A binder for this site on the DUF3347 domain-containing protein faces a mixed chemical problem. The surface consists mostly of loops, where nonpolar methionine and proline side chains lie close to acidic residues, accessible backbone and an arginine on an adjoining strand. Covering nonpolar groups is generally favorable, whereas taking water away from polar ones has a cost.

The target sequence is: MQGKKYIGLMAVAFTALVACNSNKQSTETKDTTVVAADTSLVSSLAFQDEKLQNIYAAYIKLKDQLVATKLETAKPAATELATALKGFEGCENAAAIAGKIAEAKDIKAQRAAFTDLNVEIIPVFKHAALTSGTIYVQHCPMANNGDGGDWLSSEKKIQNPYYGDEMMECGRVAEEIVAK

The starting design, a 72-residue minibinder, is: SREAAIRLTRRLIRNAPRFMPMYKKLIAAAKVAVKNAGGDKPQKERELRALQEDYDVIESALPYLQKRLAAL

Structure prediction before any mutation:
């Protein structure tokens, strides 16, 4: 019985009371807490390649706008991501896709391009040398008319960027990218 | 708008159960693949678990959507 092998697997991380705390006066912290908490978790991640830090931070900003169904604020987030991707060798196609998200005229087009972005960007992070923290690959089987859709998150909690409030809890953690 | 959200939510309630027969088929085939597996048995087991988890996510969507519809 001593094996306890998978016990630490998904360590009951539900004691995530440690979301951003210090300002304590922000009622908008409730809605921004989700965004601020993910942003705080981003700053606790470290990559061997510093450029990946910037790409990941911009990616999470974009993902959070899609979670909130915010067409107009997703555009500058996507532009920032495209710029960061242009600075990383081999990510030219992903940068072009992020540019399509920035130029899209509705949330449906943004989410369709986000599907294509994730096909390109998730393998980059699976092969990245993460030196601190954990990234979750999350999956909704109903996204894209049942073809499924993946995304990255700094937290296990499912907040679906393909559906937003329409099906916020559609998802599961498909994979963990752990620090080496 | 509220009316557009109601229409979309109703469409999703109608459509979510339509994925279930496909997943039941895929799960049945994956169980056979695990039973017949050799050295790749751990991979086949992971694939089966992923399908079962997908099925559970889809199954949970219906009560979520019904609760959302009632709140709209």
């Amino acid at each position: 019985m001593q094996g306890k092998k998978y016990i630490g697997l998904m360590a009951v991380a539900f004691t995530a009371l440690v979301a951003c705390n210090s300002n304590k006066q922000s009622t908008e912290t409730k809605d921004t807490t989700v965004v601020a908490a993910d942003t705080s978790l981003v700053s606790s991640l470290a990559f061997q390649d510093e450029k990946l830090q910037n790409i990941y931070a911009a990616y999470i900003k974009l993902k959070d706008q899609l979670v909130a169904t915010k067409l107009e604020t997703a555009k500058p987030a996507a532009t920032e991501l495209a710029t960061a991707l242009k600075g990383f060798e081999g990510c030219e196609n992903a940068a072009a896709i992020a540019g399509k998200i920035a130029e899209a005229k509705d949330i449906k087009a943004q989410r369709a391009a986000f599907t294509d972005l994730n096909v390109e960007i998730i393998p980059v992070f699976k092969h990245a040398a993460l030196t601190s923290g954990t990234i979750y690959v999350q999956h909704c089987p109903m996204a894209n008319n049942g073809d499924g859709g993946d995304w990255l998150s700094s937290e296990k909690k499912i907040q679906n960027p393909y559906y937003g409030d329409e099906m916020m809890e559609c998802g599961r953690v498909a994979e963990e990218i752990v620090a080496k | 708008s509220r009316e557009a959200a109601i229409r979309l939510t109703r469409r999703l309630i109608r459509n979510a159960p339509r994925f279930m027969p496909m997943y039941k088929k895929l799960i049945a085939a994956a169980k056979v693949a695990v039973k017949n597996a050799g050295g790749d048995k751990p991979q086949k087991e992971r694939e089966l678990r992923a399908l079962q988890e997908d099925y559970d996510v889809i199954e949970s969507a219906l009560p979520y959507l019904q609760k959302r519809l009632a709140a709209l």

All structures and outcomes described here are computed predictions, and none is an experimental measurement.

The binder presents two helices. On helix 1, L8 and T9 meet target E166, L12 lies against target Y163 and M167, and A16 and F19 touch target M142. On helix 2, E53 and D54 form salt bridges with target R172, V57 and I58 sit against target P141, and Y64, L65 and R68 follow the target loop from D165 to E169. Each design is made from the best one so far, the incumbent, and is compared with it.

The first design carries D54N, in helix 2, and performs about as well as the incumbent in silico. The amide still rests on target P141 and replaces the salt bridge to target R172 with a hydrogen bond. A neutral polar partner for the arginine therefore seems adequate here, but it offers no gain, and D54 stays.

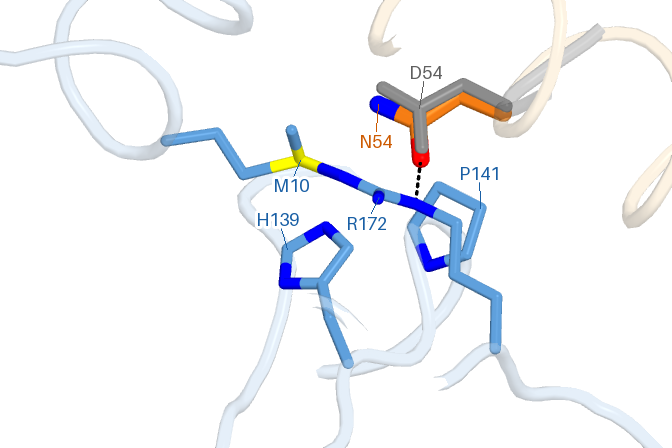
D54N beside target M10, H139, P141 and R172, with the old binder laid onto the new pose, the old side chain gray, the new one orange and target residues blue. Each close-up shows one of several predicted models, with close polar atoms joined by dashes; the text follows the consensus of the predictions, so the two can differ.

L8T, in helix 1, outperforms the incumbent in silico. Threonine touches target E166 as leucine does, while the hydrogen bond from binder T9 and the salt bridge from binder R68 to that glutamate both disappear. A smaller, more polar neighbor may suit the carboxylate, although the contacts alone do not explain the gain. This design becomes the incumbent.

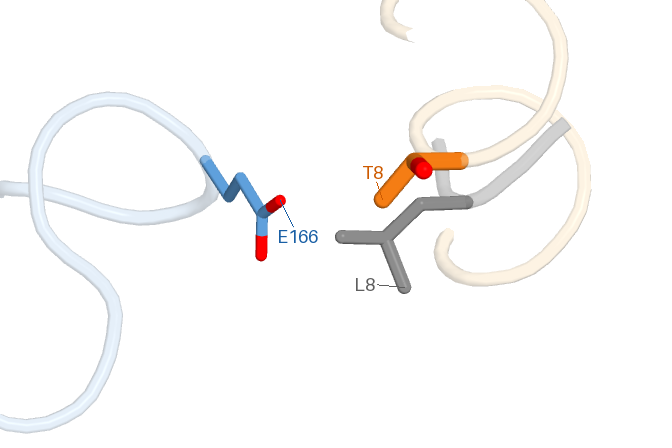
L8T beside target E166.

Y64K, in helix 2, is expected neither to help nor to hurt. The tyrosine lies against target M167 and E169 and hydrogen bonds to the backbone of target D165 and M168. Lysine keeps only E169, with which it forms a salt bridge, and binder A61 loses a contact with target M142. The ion pair may roughly repay these losses. Y64 is retained.

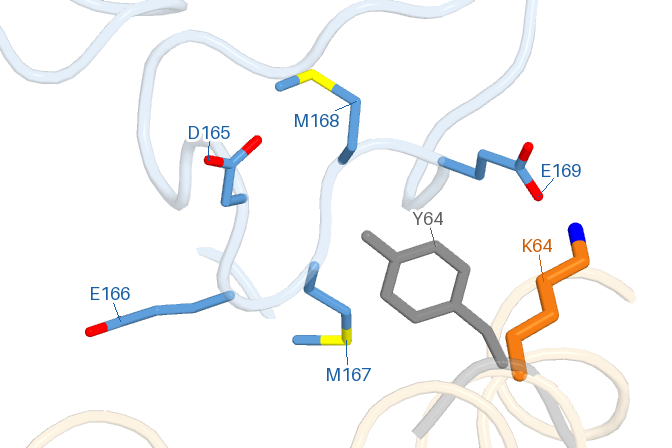
Y64K with the target segment from D165 to E169.

A design combining E53D and V57F in helix 2 underperforms by a wide margin in silico. The shorter acid loses the salt bridge and scarcely reaches target R172. Phenylalanine meets the same target residues as valine, P141 and C170 to R172, but the binder shifts. Helix 1 gains contacts, while binder I58 and A61 leave target M142 and binder Y64 loses its bond to target D165. Either short reach or excess bulk could be responsible, and neither mutation is kept.

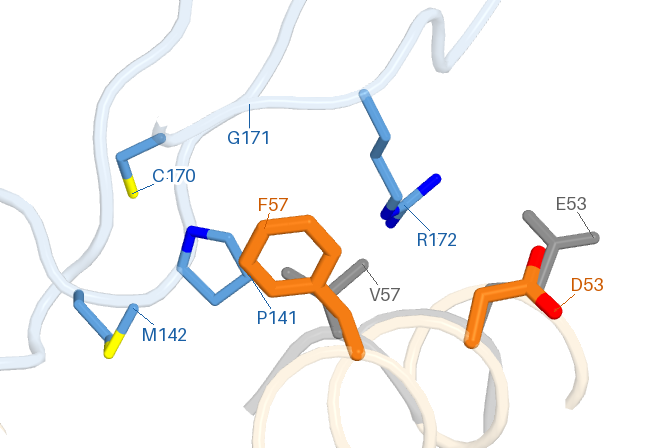
V57F and E53D near target P141, M142, C170, G171 and R172, with the old binder laid onto the new pose.

Together, A29E in helix 1 and E59K in helix 2 are expected to help. Neither position has a lasting contact with the target before or after, so the interface offers no explanation. Altered charge distribution or helix stability might contribute, and the benefit cannot be assigned to either mutation alone. Both join T8 in the new incumbent.

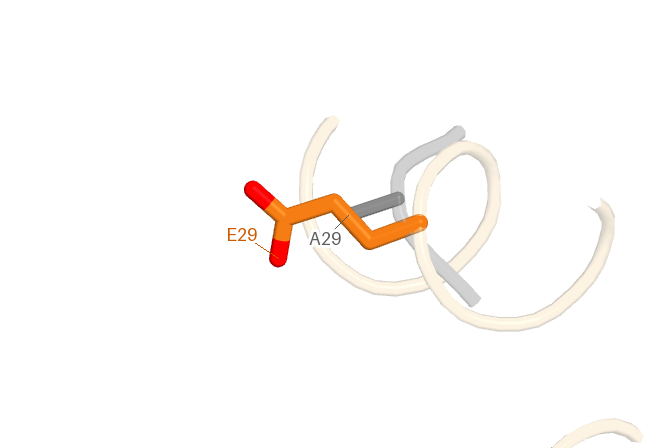
A29E, with no target residue close enough to be drawn.

With L12H in helix 1 and A61V in helix 2, the design is about level with the incumbent in silico. Histidine keeps target M167 but exchanges contact with target Y163 for a hydrogen bond to E166. Valine extends the reach of position 61 from target M142 to M167 and C170. Elsewhere, binder A16 gains contact with target M142, binder L65 leaves M167, and binder Y64 touches M168 instead of hydrogen bonding to it. Gains and losses may cancel, and the incumbent stands.

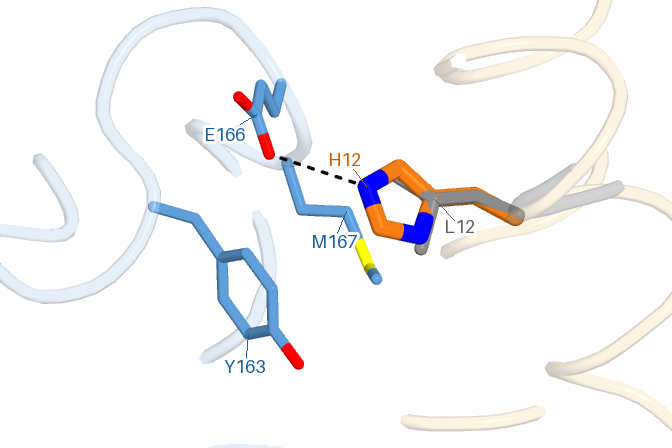
L12H near target Y163, E166 and M167, with the old binder superimposed on the new pose.

I58L, in helix 2, is expected to hurt. Both isomers touch target P141 and M142, but with leucine, binder L12 loses target M167, and M142 gains binder A16 while losing A61. Since side-chain volume is conserved, the position of the branch probably matters to how the helices settle. Isoleucine stays.

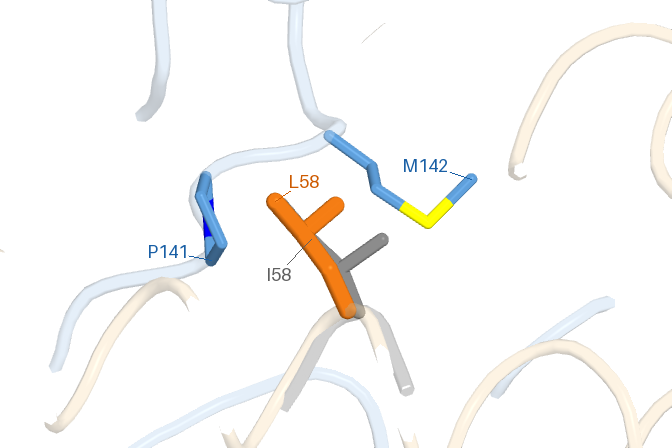
I58L against target P141 and M142.

Pairing E53D with R68Y, also in helix 2, gives a design that greatly underperforms in silico. Tyrosine lies against target D165 and E166 just as arginine does, whereas the aspartate touches target R172 without forming a salt bridge. Both designs containing E53D lose this bridge and fare badly, which suggests that glutamate's length matters, though neither isolates the mutation. The pair is dropped.

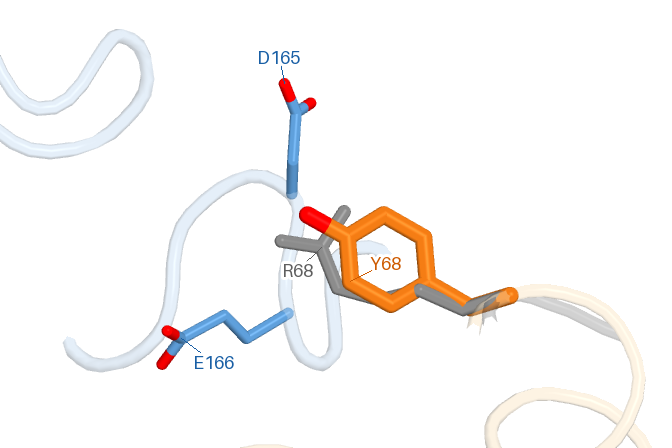
R68Y beside target D165 and E166, with the old binder laid onto the new pose.

V57T underperforms the incumbent in silico. Threonine preserves the contacts with target P141, C170 and G171 but loses R172, and the pose shifts, with binder A61 now reaching target M167. Because threonine closely resembles valine in shape, the likely cost is placing a hydroxyl where a methyl group is preferred.

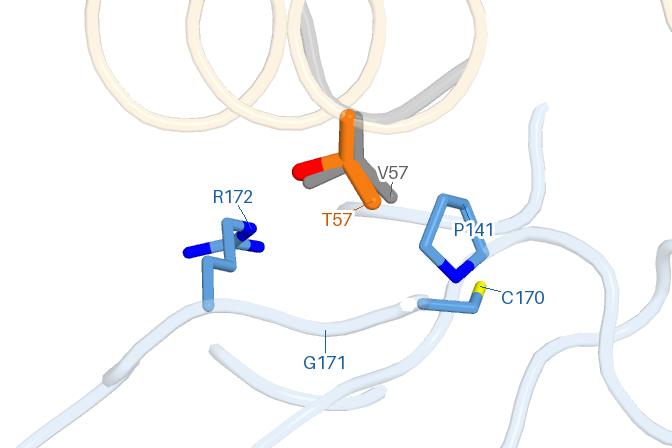
V57T among target P141, C170, G171 and R172, with the old binder superimposed on the new pose.

At the same position, V57Y is expected to hurt severely. Tyrosine adds a hydrogen bond to the backbone of target G171 but gives up C170. The binder moves, and although helix 1 gains contacts, binder E53 no longer lies against target R172, binder A61 leaves M142, and binder Y64 loses its bond to D165. The resemblance to the design containing V57F suggests that an aromatic ring is too large here. Valine remains.

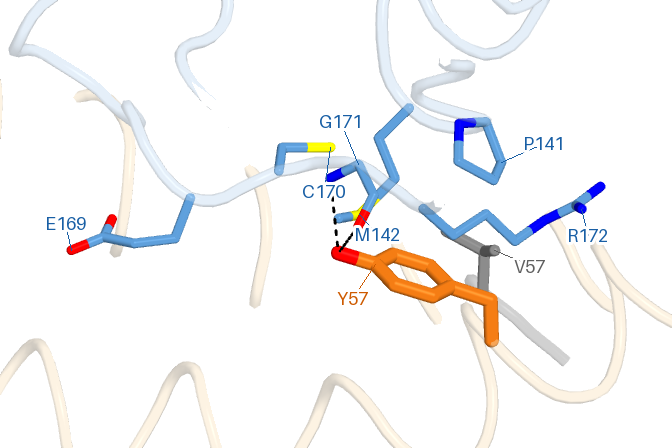
V57Y near target P141, M142 and E169 to R172, with the old binder laid onto the new pose.

The design with F19W, in helix 1, underperforms in silico and is set aside. Tryptophan covers the same target residues as phenylalanine, namely M142, N145 and G146. The contacts reveal no cause, though the larger ring may fit this loop surface less comfortably.

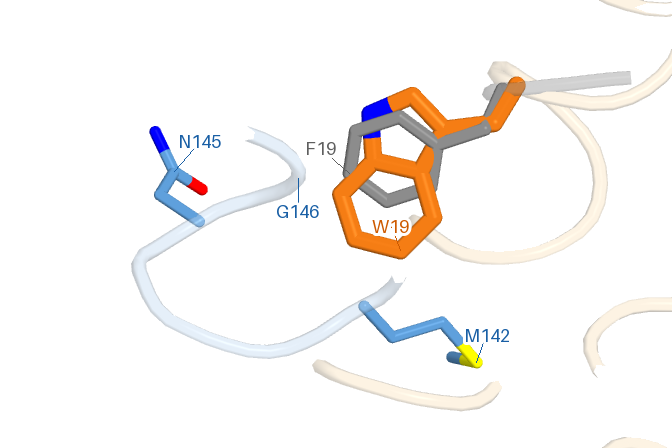
F19W against target M142, N145 and G146.

I58A is expected to hurt. Where isoleucine rests on target P141 and M142, alanine only grazes the methionine, presumably leaving nonpolar surface poorly covered. Taken with I58L, this points to a need for both the size and the shape of isoleucine, which is kept.

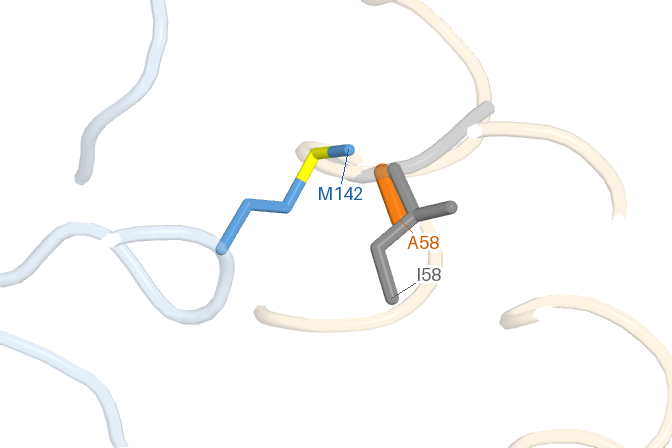
I58A beside target M142.

L12Q in helix 1, combined with A50G in helix 2, underperforms the incumbent in silico. Glutamine retains target M167 but loses Y163, without the hydrogen bond to E166 that histidine makes. Position 50 only brushes target R172 in either form. Poorer nonpolar contact or a helix loosened by glycine could account for the result, and neither mutation is carried forward.

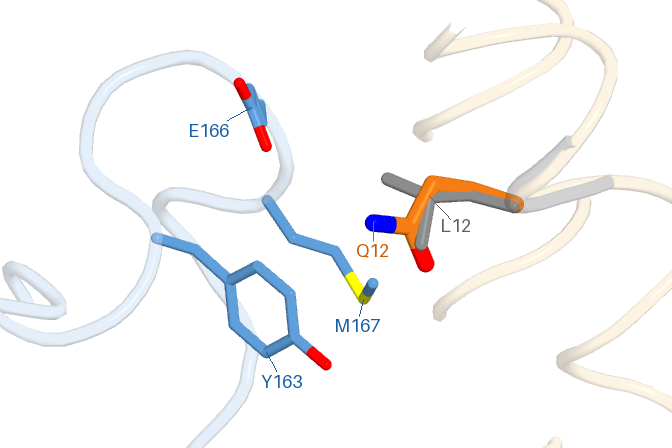
L12Q near target Y163, E166 and M167.

A design with A61W and R68H, both in helix 2, underperforms heavily in silico. In the incumbent, A61 touches target M142, and R68 touches target D165 and E166. The mutant cannot be placed reliably on the target, so its contacts are unknown. Crowding by tryptophan is a plausible cause, but a contribution from histidine cannot be excluded.

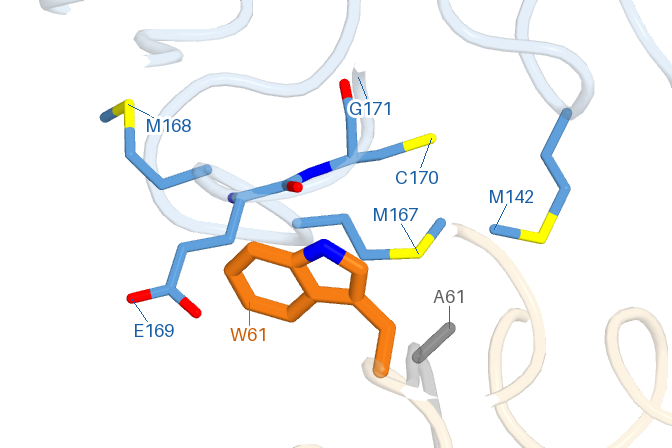
A61W near target M142 and M167 to G171, with the variant laid onto the earlier design's pose.

A50T and D54A, in helix 2, are together expected to hurt greatly. Position 50 stays at the fringe of target R172, while alanine at 54 keeps target P141 but forfeits the salt bridge to the arginine. Since asparagine is tolerated at 54, the loss of any polar bond from this position is the likelier cause, although threonine's modest helix propensity may also count.

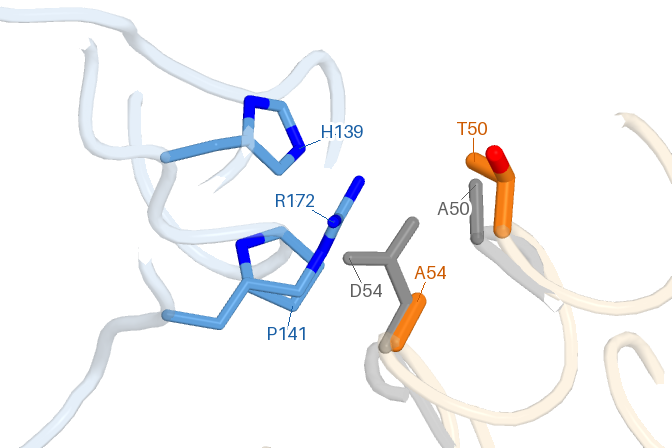
D54A and A50T near target H139, P141 and R172.

The best design overall carries L8T, A29E and E59K, outperforms the start in silico, and has a confidently predicted interface.

Its sequence is: SREAAIRTTRRLIRNAPRFMPMYKKLIAEAKVAVKNAGGDKPQKERELRALQEDYDVIKSALPYLQKRLAAL

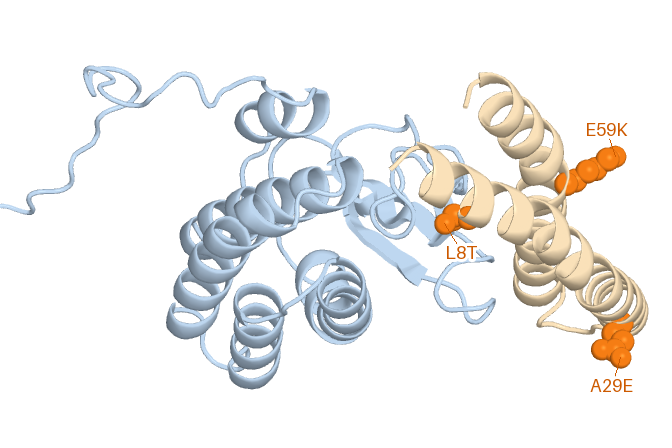
The whole final complex, with the target pale blue, the binder pale orange and the side chains that differ from the start as orange spheres.

For this target, the predictions favor a closely fitted nonpolar center with polar groups on either side. At the center, binder V57 and I58 cover target P141 and its neighbors with compact, beta-branched side chains, A61 and F19 meet target M142, and L12 and L65 meet target M167. On one side, target R172 appears to want the reach of glutamate at binder position 53 and an acid or amide at 54. On the other, the acidic loop accepts tyrosine or lysine at binder position 64 and prefers threonine to leucine at 8. Away from the interface, E29 and K59 are favored as a pair.

The predictions argue against an aromatic ring or a hydroxyl at 57, a reshaped or shortened side chain at 58, and tryptophan at 19. With less certainty, because the mutations come in pairs, they also discourage aspartate at 53, alanine at 54, glutamine at 12 and tryptophan at 61.